The binder covered a patch of an ASCH domain-containing protein from Alphaproteobacteria, made up of one face of a helix, neighbouring strands and the loops around them. The binder was a nanobody (VHH) of 120 residues, numbered here sequentially along the chain, as is the target, rather than by an antibody scheme. Every structure and outcome below came from computation, and none from experiment.

Target sequence: MYFAYRGDARRDIRSLTTFEAILAGERTSTTRYPDWPGYGRWERLQPGEHVRFFEDRHMTGRFVDVVVDSIEPINLATCPAERLEAWSKAEGWSPAYGRRSGRQHGPGLQIRYRPV

Starting nanobody: QVQLQESGGGLVQAGGSLRLSCAASGSISNVLLLGWYRQAPGKQRELVAAILRGGVKQYANSVKGRFTISRDNAANTVYLQMNSLKPEDTAVYYCNVLLLLDSRNTKDYWGQGTQVTVSS

Backbone model:
């Protein structure tokens, strides 16, 4: 799996890449939707599973190994504001972006993890 | 500014050992990642070993059990001990440091590289 994103300020509240934010301890989850490529791999993750996250999509550069803490349903379009704010802090996306993404994609999975 | 200088490369027979060093010219603080990468001719650069923030060490599967990464904070130096060397370990080895400058900015430093050649 990979992360190769440096955010738009309207979307990303931290300006760090996903890889950098995970290493800094500032990003602790990722949200995936059924209509996205590769969803099946994310859907099959289990708590305690080890996953290698690469900095770029070619999976030849820097990486961070994580352990999965939880996989939980989330509907970013409809969830309470408190849940949305927690999600925003955990993933580094703005609450407004979260609402838009949820309206576009519907319910998804929030995968929580920590570096090992 | 931080400058990184690798040393300790050279020519060695298969089964031999080398110790690479990476000296940093400035103080290294608030480190996200310290690592050794390598690039063989015609191939992409690949991670060999890293020390992450918090001290966790990671190794490429191809070197696990043979290579050891370490850090000497007093000497401001990162090491790669390479044992049981194989011809496929032949590459230019690069030192890398990723610093967190503040809550929104990082700085990525790379050395010039040191050649390791393992003959059969």
């Amino acid at each position: 799996m990979y992360f190769a994103y440096r955010g738009d300020a309207r979307r990303d509240i931290r300006s760090l890449t996903t890889f950098e934010a995970i290493l800094a301890g500032e990003r602790t989850s990722t949200t995936r939707y059924p209509d996205w490529p590769g969803y099946g791999r994310w859907e099959r993750l289990q708590p305690g599973e080890h996953v290698r996250f690469f900095e770029d999509r070619h999976m030849t550069g820097r990486f961070v190994d994580v352990v999965v803490d939880s996989i939980e349903p989330i509907n970013l379009a409809t969830c309470p504001a408190e849940r949305l704010e927690a999600w925003s802090k955990a993933e580094g996306w703005s609450p407004a972006y979260g609402r838009r993404s949820g309206r576009q994609h519907g319910p998804g999975l929030q995968i929580r993890y920590r570096p090992v | 500014q931080v400058q990184l200088q690798e040393s300790g490369g050279g020519l060695v027979q298969a089964g031999g050992s080398l110790r690479l060093s990476c000296a940093a010219s400035g103080s290294i603080s608030n480190v996200l990642l310290l690592g050794w990468y390598r690039q063989a001719p015609g191939k992409q650069r690949e991670l060999v070993a890293a020390i992450l923030r918090g001290g966790v060490k990671q190794y490429a599967n191809s070197v696990k059990g043979r290579f050891t990464i370490s850090r000497d904070n007093a000497a401001n130096t990162v090491y790669l001990q390479m044992n049981s060397l194989k011809p496929e370990d032949t590459a230019v080895y690069y030192c890398n440091v990723l610093l967190l400058l503040d809550s929104r900015n990082t700085k990525d430093y790379w050395g010039q590289g040191t050649q390791v050649t393992v003959s059969s």

At the outset, the nanobody's CDR1 lay against target L23 and A24, its CDR2 reached A24, F63, D65 and V116, and its CDR3 met E20, R62 and the loop from I13 to L16. Framework residues touched target T60, R62 and F63. Each step edited the current lead, initially this starting design.

## Step 1: positions 100 and 108

Two CDR3 edits came together: L to R at position 100, where leucine had rested on target L16, and D to E at position 108, where aspartate had formed a salt bridge with target R62. After these edits, the binder was predicted to hold the target more loosely than the current lead. It had no reliable placement. Glutamate keeps the charge but is longer, which may have misaligned the bridge, though neither edit was isolated.

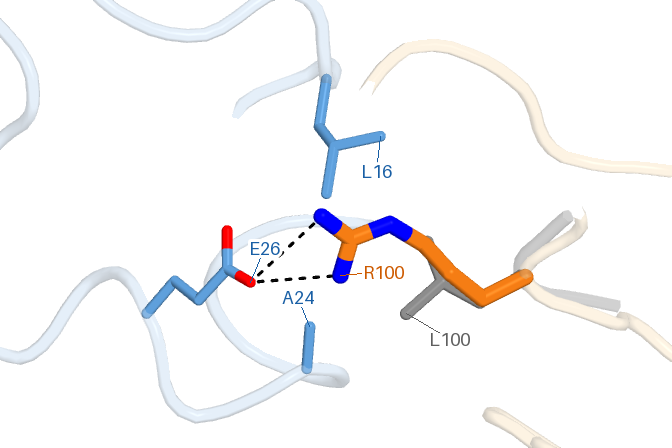
L to R at position 100 near target L16, A24 and E26, with the old side chain gray, the new one orange and target residues blue. The close-ups each come from a single predicted structure, whose polar contacts are dashed; the description keeps to bonds found in a majority of the models.

## Step 2: positions 104 and 105

In CDR3, the edits were R to I at position 104 and N to D at position 105. The arginine had hydrogen-bonded to the backbone of target I13 and R14, while the asparagine only grazed L16. The pair was flagged as probably looser than the current lead in the prediction, and no convincing complex emerged. An isoleucine side chain cannot donate hydrogen bonds, which may have contributed.

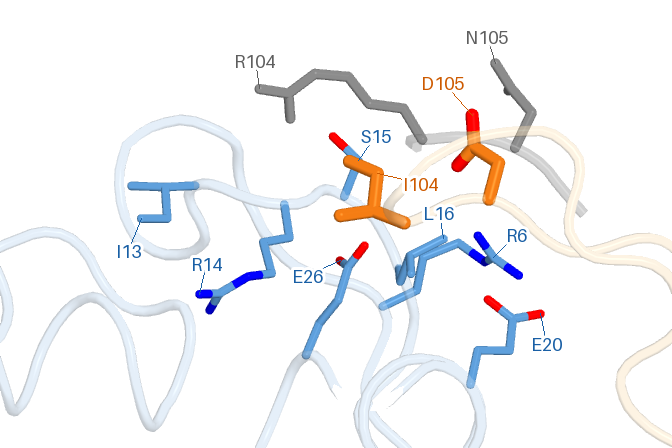
R to I at position 104 and N to D at position 105, overlaid on the earlier pose near target I13, R14, S15 and L16.

## Step 3: positions 58 and 106

Q to K at position 58 replaced a CDR2 residue lying against target F63 and D65, and T to Y at position 106 replaced a CDR3 residue hydrogen-bonded to target E20. The resulting design was computed to be a far looser binder than the current lead. Its position on the target was uncertain. Tyrosine may have been too bulky for threonine's place, but the lysine could equally have been responsible.

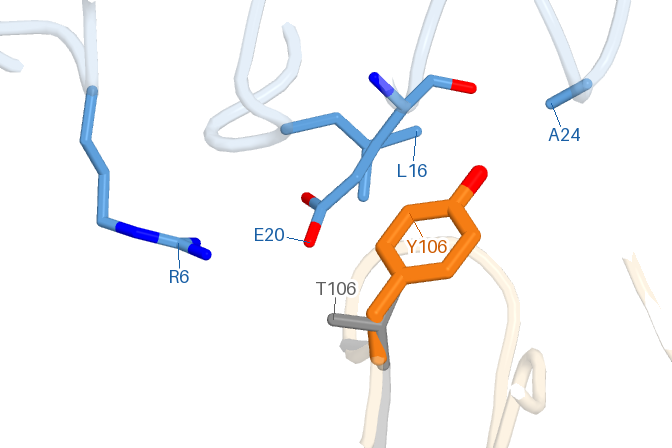
T to Y at position 106, overlaid on the earlier pose near target L16, E20 and A24.

## Step 4: position 33

The edit was L to Y at position 33 in CDR1, where leucine had sat against target L23 and R62. Introducing it gave an improvement in predicted binding, and the variant became the current lead. Tyrosine kept both contacts, reached target F19 and F63, and hydrogen-bonded to the F63 backbone. Binder L52 and Q58 also gained contact with target V64. The ring probably filled the largely nonpolar site better while its hydroxyl found a partner.

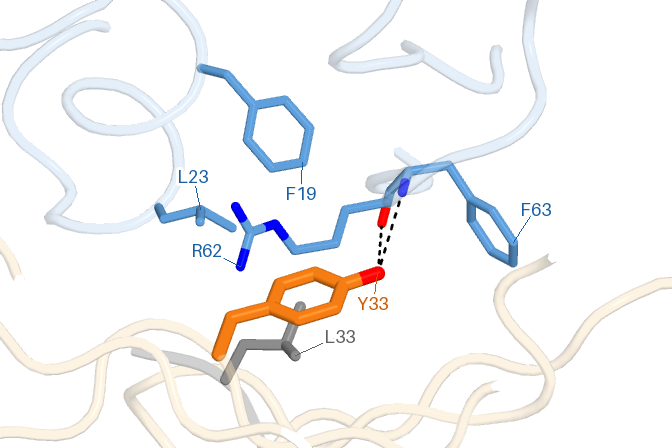
L to Y at position 33 among target F19, L23, R62 and F63.

## Step 5: positions 53 and 98

R to K at position 53 altered a CDR2 residue hydrogen-bonded to the backbone of target A24. With it came L to N at position 98 in CDR3, where leucine had brushed target E20, L23 and R62. When both were applied, the hold on the target was expected to weaken greatly, and the complex could not be placed with confidence. Either shortening the hydrogen-bond donor or making position 98 polar might have been the cause.

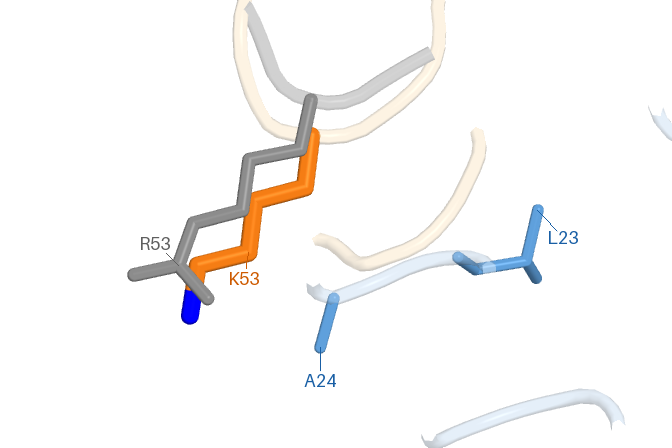
R to K at position 53 beside target L23 and A24.

## Step 6: position 33

Y to F at position 33 removed only the hydroxyl from the residue that touched target F19, L23, R62 and F63. After this edit, the modelled binder held on far more loosely than the current lead, with no dependable pose. Phenylalanine cannot make the side-chain hydrogen bond to the F63 backbone, so the ring apparently needed its polar tip.

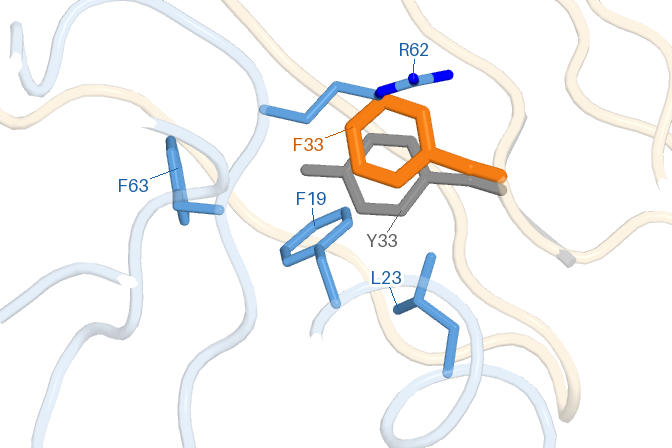
Y to F at position 33 with target F19, L23, R62 and F63.

## Step 7: positions 106 and 108

T to H at position 106 and D to R at position 108 changed the CDR3 partners of target E20 and R62, respectively. The prediction flagged the pair as probably far looser than the current lead, and gave no trustworthy arrangement. A positive charge facing R62 would be expected to repel it, although histidine's bulk beside E20 may also have mattered.

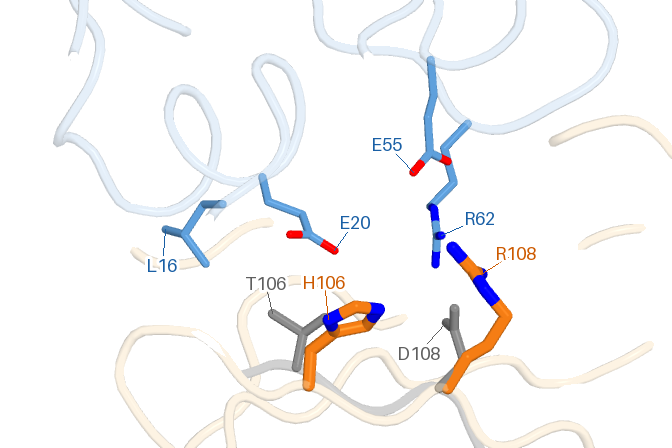
T to H at position 106 and D to R at position 108, overlaid on the earlier pose near target E20, E55 and R62.

## Step 8: position 33

Y to Q at position 33 put a flexible amide in place of the ring that lay among target F19, L23, R62 and F63. The result was a looser predicted binder than the current lead. Glutamine preserved the hydrogen bond to the F63 backbone and the R62 contact, but lost the packing against F19, L23 and F63. Binder L52 also slipped from target L23 and V64. Since phenylalanine had fared worse still, the hydrogen bond seemed the more important feature, with the ring adding useful packing.

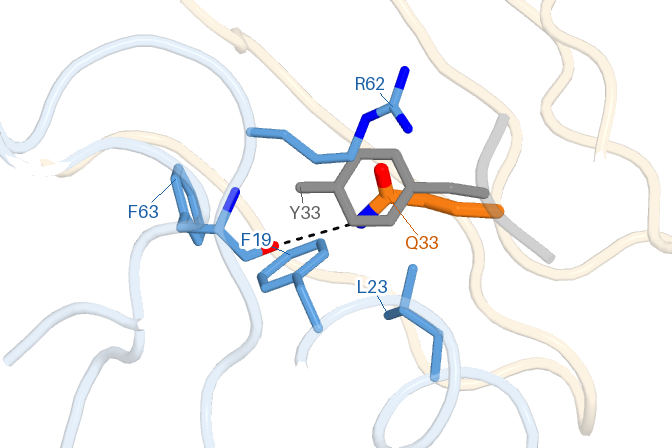
Y to Q at position 33 with target F19, L23, R62 and F63.

## Step 9: position 108

D to A at position 108 trimmed the CDR3 side chain that paired with target R62. Introducing it produced a decline in computed binding. Alanine made no lasting contact with the target. This single edit suggested that the salt bridge was valuable, consistent with the poorer designs that had carried glutamate or arginine here.

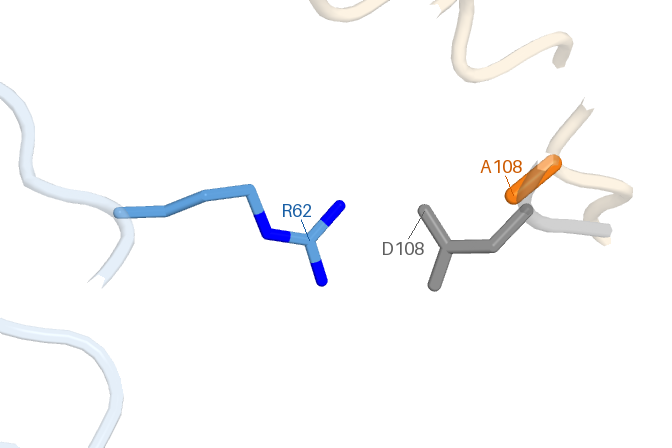
D to A at position 108 opposite target R62.

## Step 10: positions 59 and 104

The edits were Y to L at position 59 in CDR2 and R to V at position 104 in CDR3. The tyrosine's backbone had hydrogen-bonded to target R52, and the arginine had engaged target I13 and R14. With both applied, the modelled association weakened. Leucine made no consistent contact, and valine only skimmed target S15 and L16. As in step 2, losing a long polar side chain at 104 may have hurt, though again it was not tested alone.

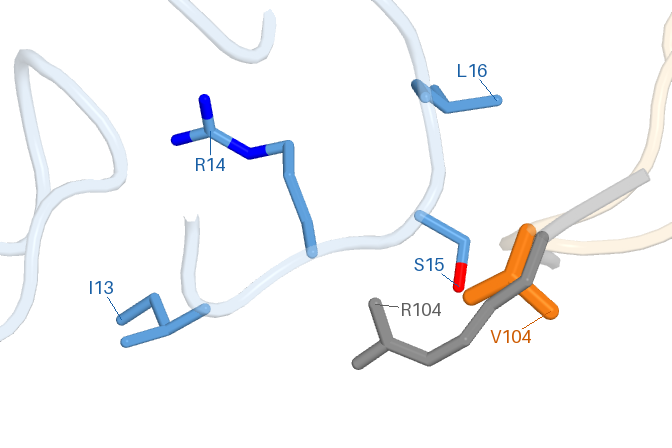
R to V at position 104 beside target I13, R14, S15 and L16.

## Step 11: positions 58 and 100

Q to N at position 58 shortened a residue that lay on target V64 and D65 and hydrogen-bonded to the backbone of D65 and V116. L to R at position 100 replaced a leucine now only lightly touching target L16. After these edits, the binder was predicted to hold on more tightly than the current lead, which it replaced.

Asparagine kept both hydrogen bonds and rested on target F63 and D65, while arginine formed a salt bridge with target E26. Either could have supplied the gain. The same arginine had appeared in step 1, hinting that glutamate at 108 caused that loss, although the surrounding sequence differed.

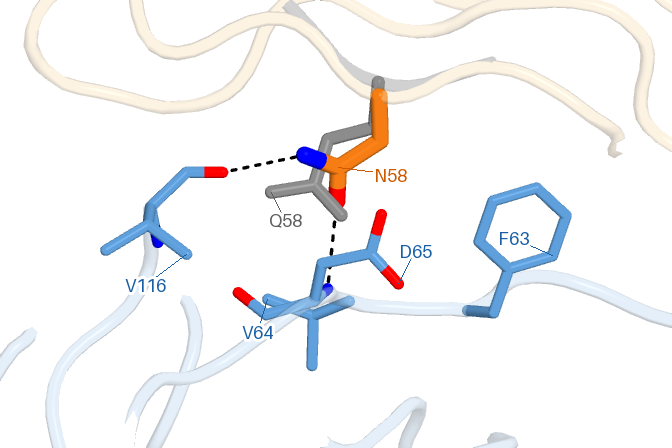
Q to N at position 58 with target F63, V64, D65 and V116.

## Step 12: position 53

R to K at position 53 came alone this time. The arginine had touched target A24 and hydrogen-bonded to the backbone of L23 and A24. The variant was flagged as probably indistinguishable from the current lead in predicted binding, and was not kept. Lysine still lay against A24 without the hydrogen bonds, so these seemed dispensable. That pointed to position 98 as the likelier problem in step 5.

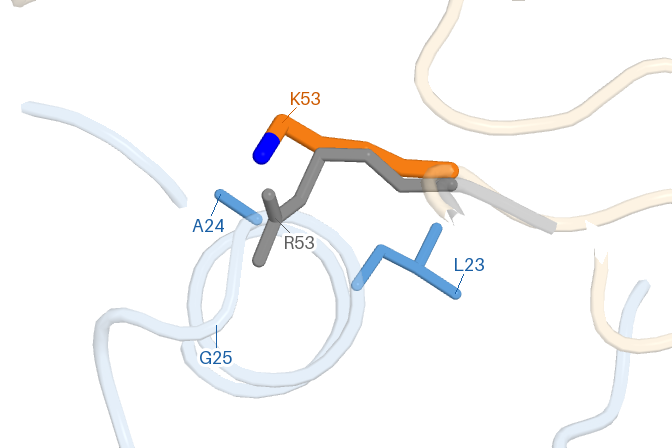
R to K at position 53 near target L23, A24 and G25.

## Step 13: positions 33 and 58

Y to V at position 33 and N to A at position 58 replaced residues hydrogen-bonded to the target backbone, the first at F63 and the second at D65 and V116. The resulting design was a far looser binder than the current lead by computation, and its pose was unresolved. Both new side chains were small and nonpolar, so lost hydrogen bonds and packing were plausible causes, in unknown shares.

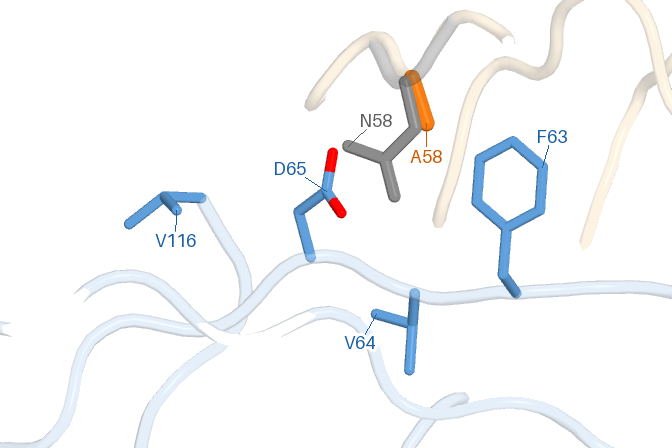
N to A at position 58, overlaid on the earlier pose near target F63, V64, D65 and V116.

## Step 14: position 56

V to G at position 56 removed a CDR2 side chain that had leaned on target V116. Introducing it brought no appreciable shift in predicted binding, and the current lead stayed. Glycine scarcely reached V116, and binder N58 lost its hydrogen bond to that residue. These contacts at the edge of the site apparently contributed little.

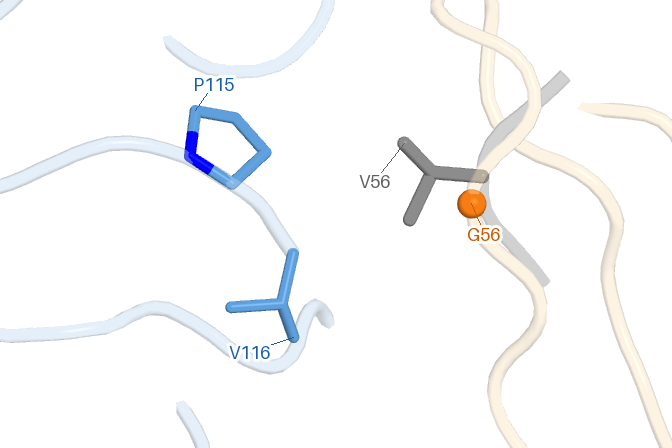
V to G at position 56 near target P115 and V116.

## Step 15: position 98

L to D at position 98 changed the CDR3 leucine in faint contact with target E20, L23 and R62. When it was applied, the expected hold on the target weakened sharply, leaving no credible pose. Such light contacts did not explain the size of the loss. Together with the asparagine in step 5, it suggested that a nonpolar residue here sheltered the interface or supported the loop.

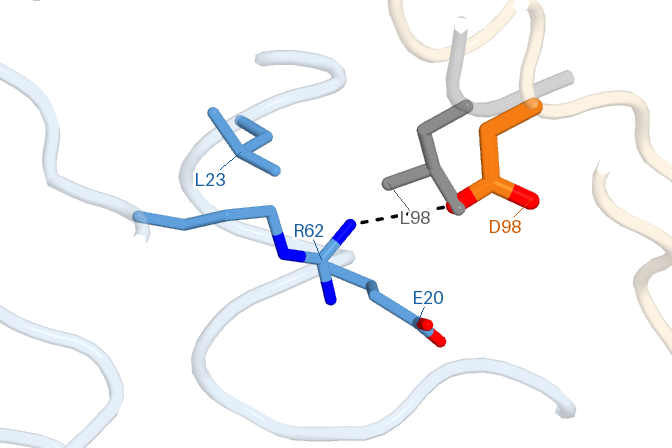
L to D at position 98 near target E20, L23 and R62.

## Step 16: positions 32 and 108

L to V at position 32 shortened a CDR1 residue resting on target L23 and A24, and D to W at position 108 replaced the partner of target R62. After these edits, the binder was computed to hold on far more loosely than the current lead, with no well-defined placement. Losing the salt bridge probably contributed, as in step 9, but tryptophan's bulk and valine's shorter reach could not be separated from it.

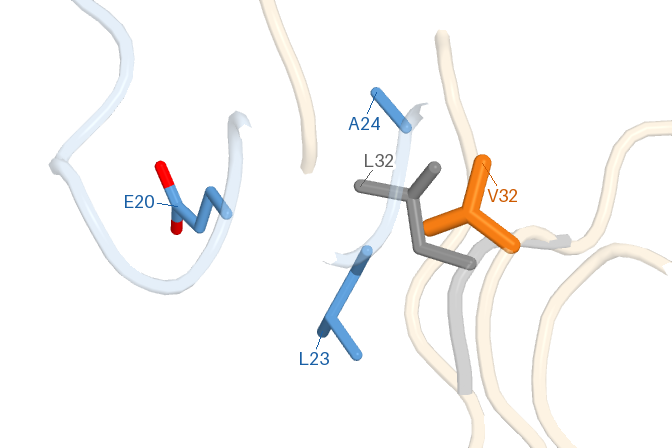
L to V at position 32, overlaid on the earlier pose near target E20, L23 and A24.

## Step 17: positions 54 and 56

In CDR2, G to N at position 54 added a side chain where there had been no stable target contact, and V to G at position 56 again removed the valine against target V116. The pair was flagged as probably tighter than the current lead in the prediction, and both edits were kept. Asparagine hydrogen-bonded to the backbone of target P115, and binder R104 gained a hydrogen bond to target S15. Because glycine alone had been neutral, the asparagine probably drove the gain, perhaps helped by the added flexibility at 56.

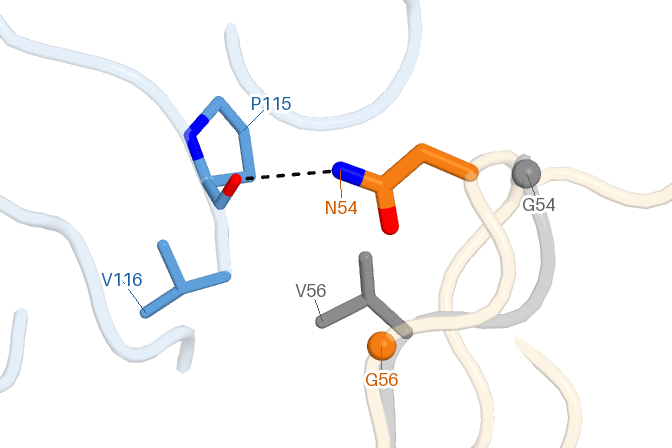
G to N at position 54 and V to G at position 56 near target P115 and V116.

## What the predictions favored

The design from step 17 was the best overall, with a confidently modelled interface and far better predicted binding than the start. It carried Y33, N54, G56, N58 and R100.

Final nanobody: QVQLQESGGGLVQAGGSLRLSCAASGSISNVLYLGWYRQAPGKQRELVAAILRNGGKNYANSVKGRFTISRDNAANTVYLQMNSLKPEDTAVYYCNVLLRLDSRNTKDYWGQGTQVTVSS

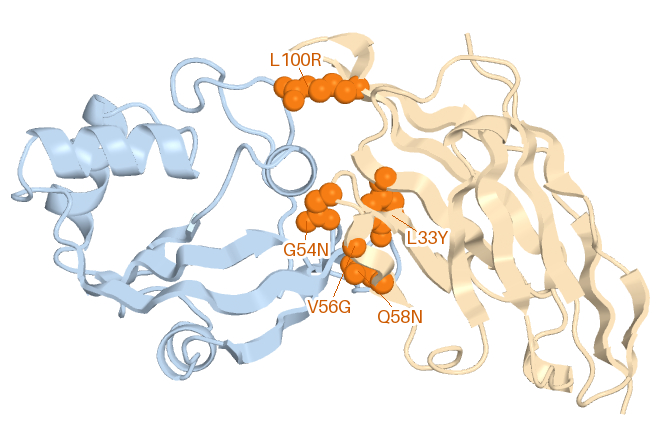
The final complex, with the target pale blue, the binder pale orange and the side chains that differ from the start as orange spheres.

The predictions favored a binder that combined packing around target L23 and F63 with hydrogen bonds to exposed target backbone. The clearest preference was tyrosine at binder position 33, supplying both a ring and a hydroxyl. Short amides at 54 and 58 suited the backbone of target P115, D65 and V116, though each arrived with another edit. Aspartate at 108 complemented target R62, and arginine at 100 paired with target E26, with less certain benefit. Position 98 favored leucine despite its slight contacts.

Binder L32, R104 and T106 seemed worth preserving against target L23 and A24, S15, and E20, respectively, although they were only changed in pairs of edits. Position 53 tolerated lysine and position 56 tolerated glycine. The changes to avoid, by these predictions, were removing the hydroxyl or ring at 33, placing a small polar or acidic residue at 98, and giving up the aspartate facing target R62.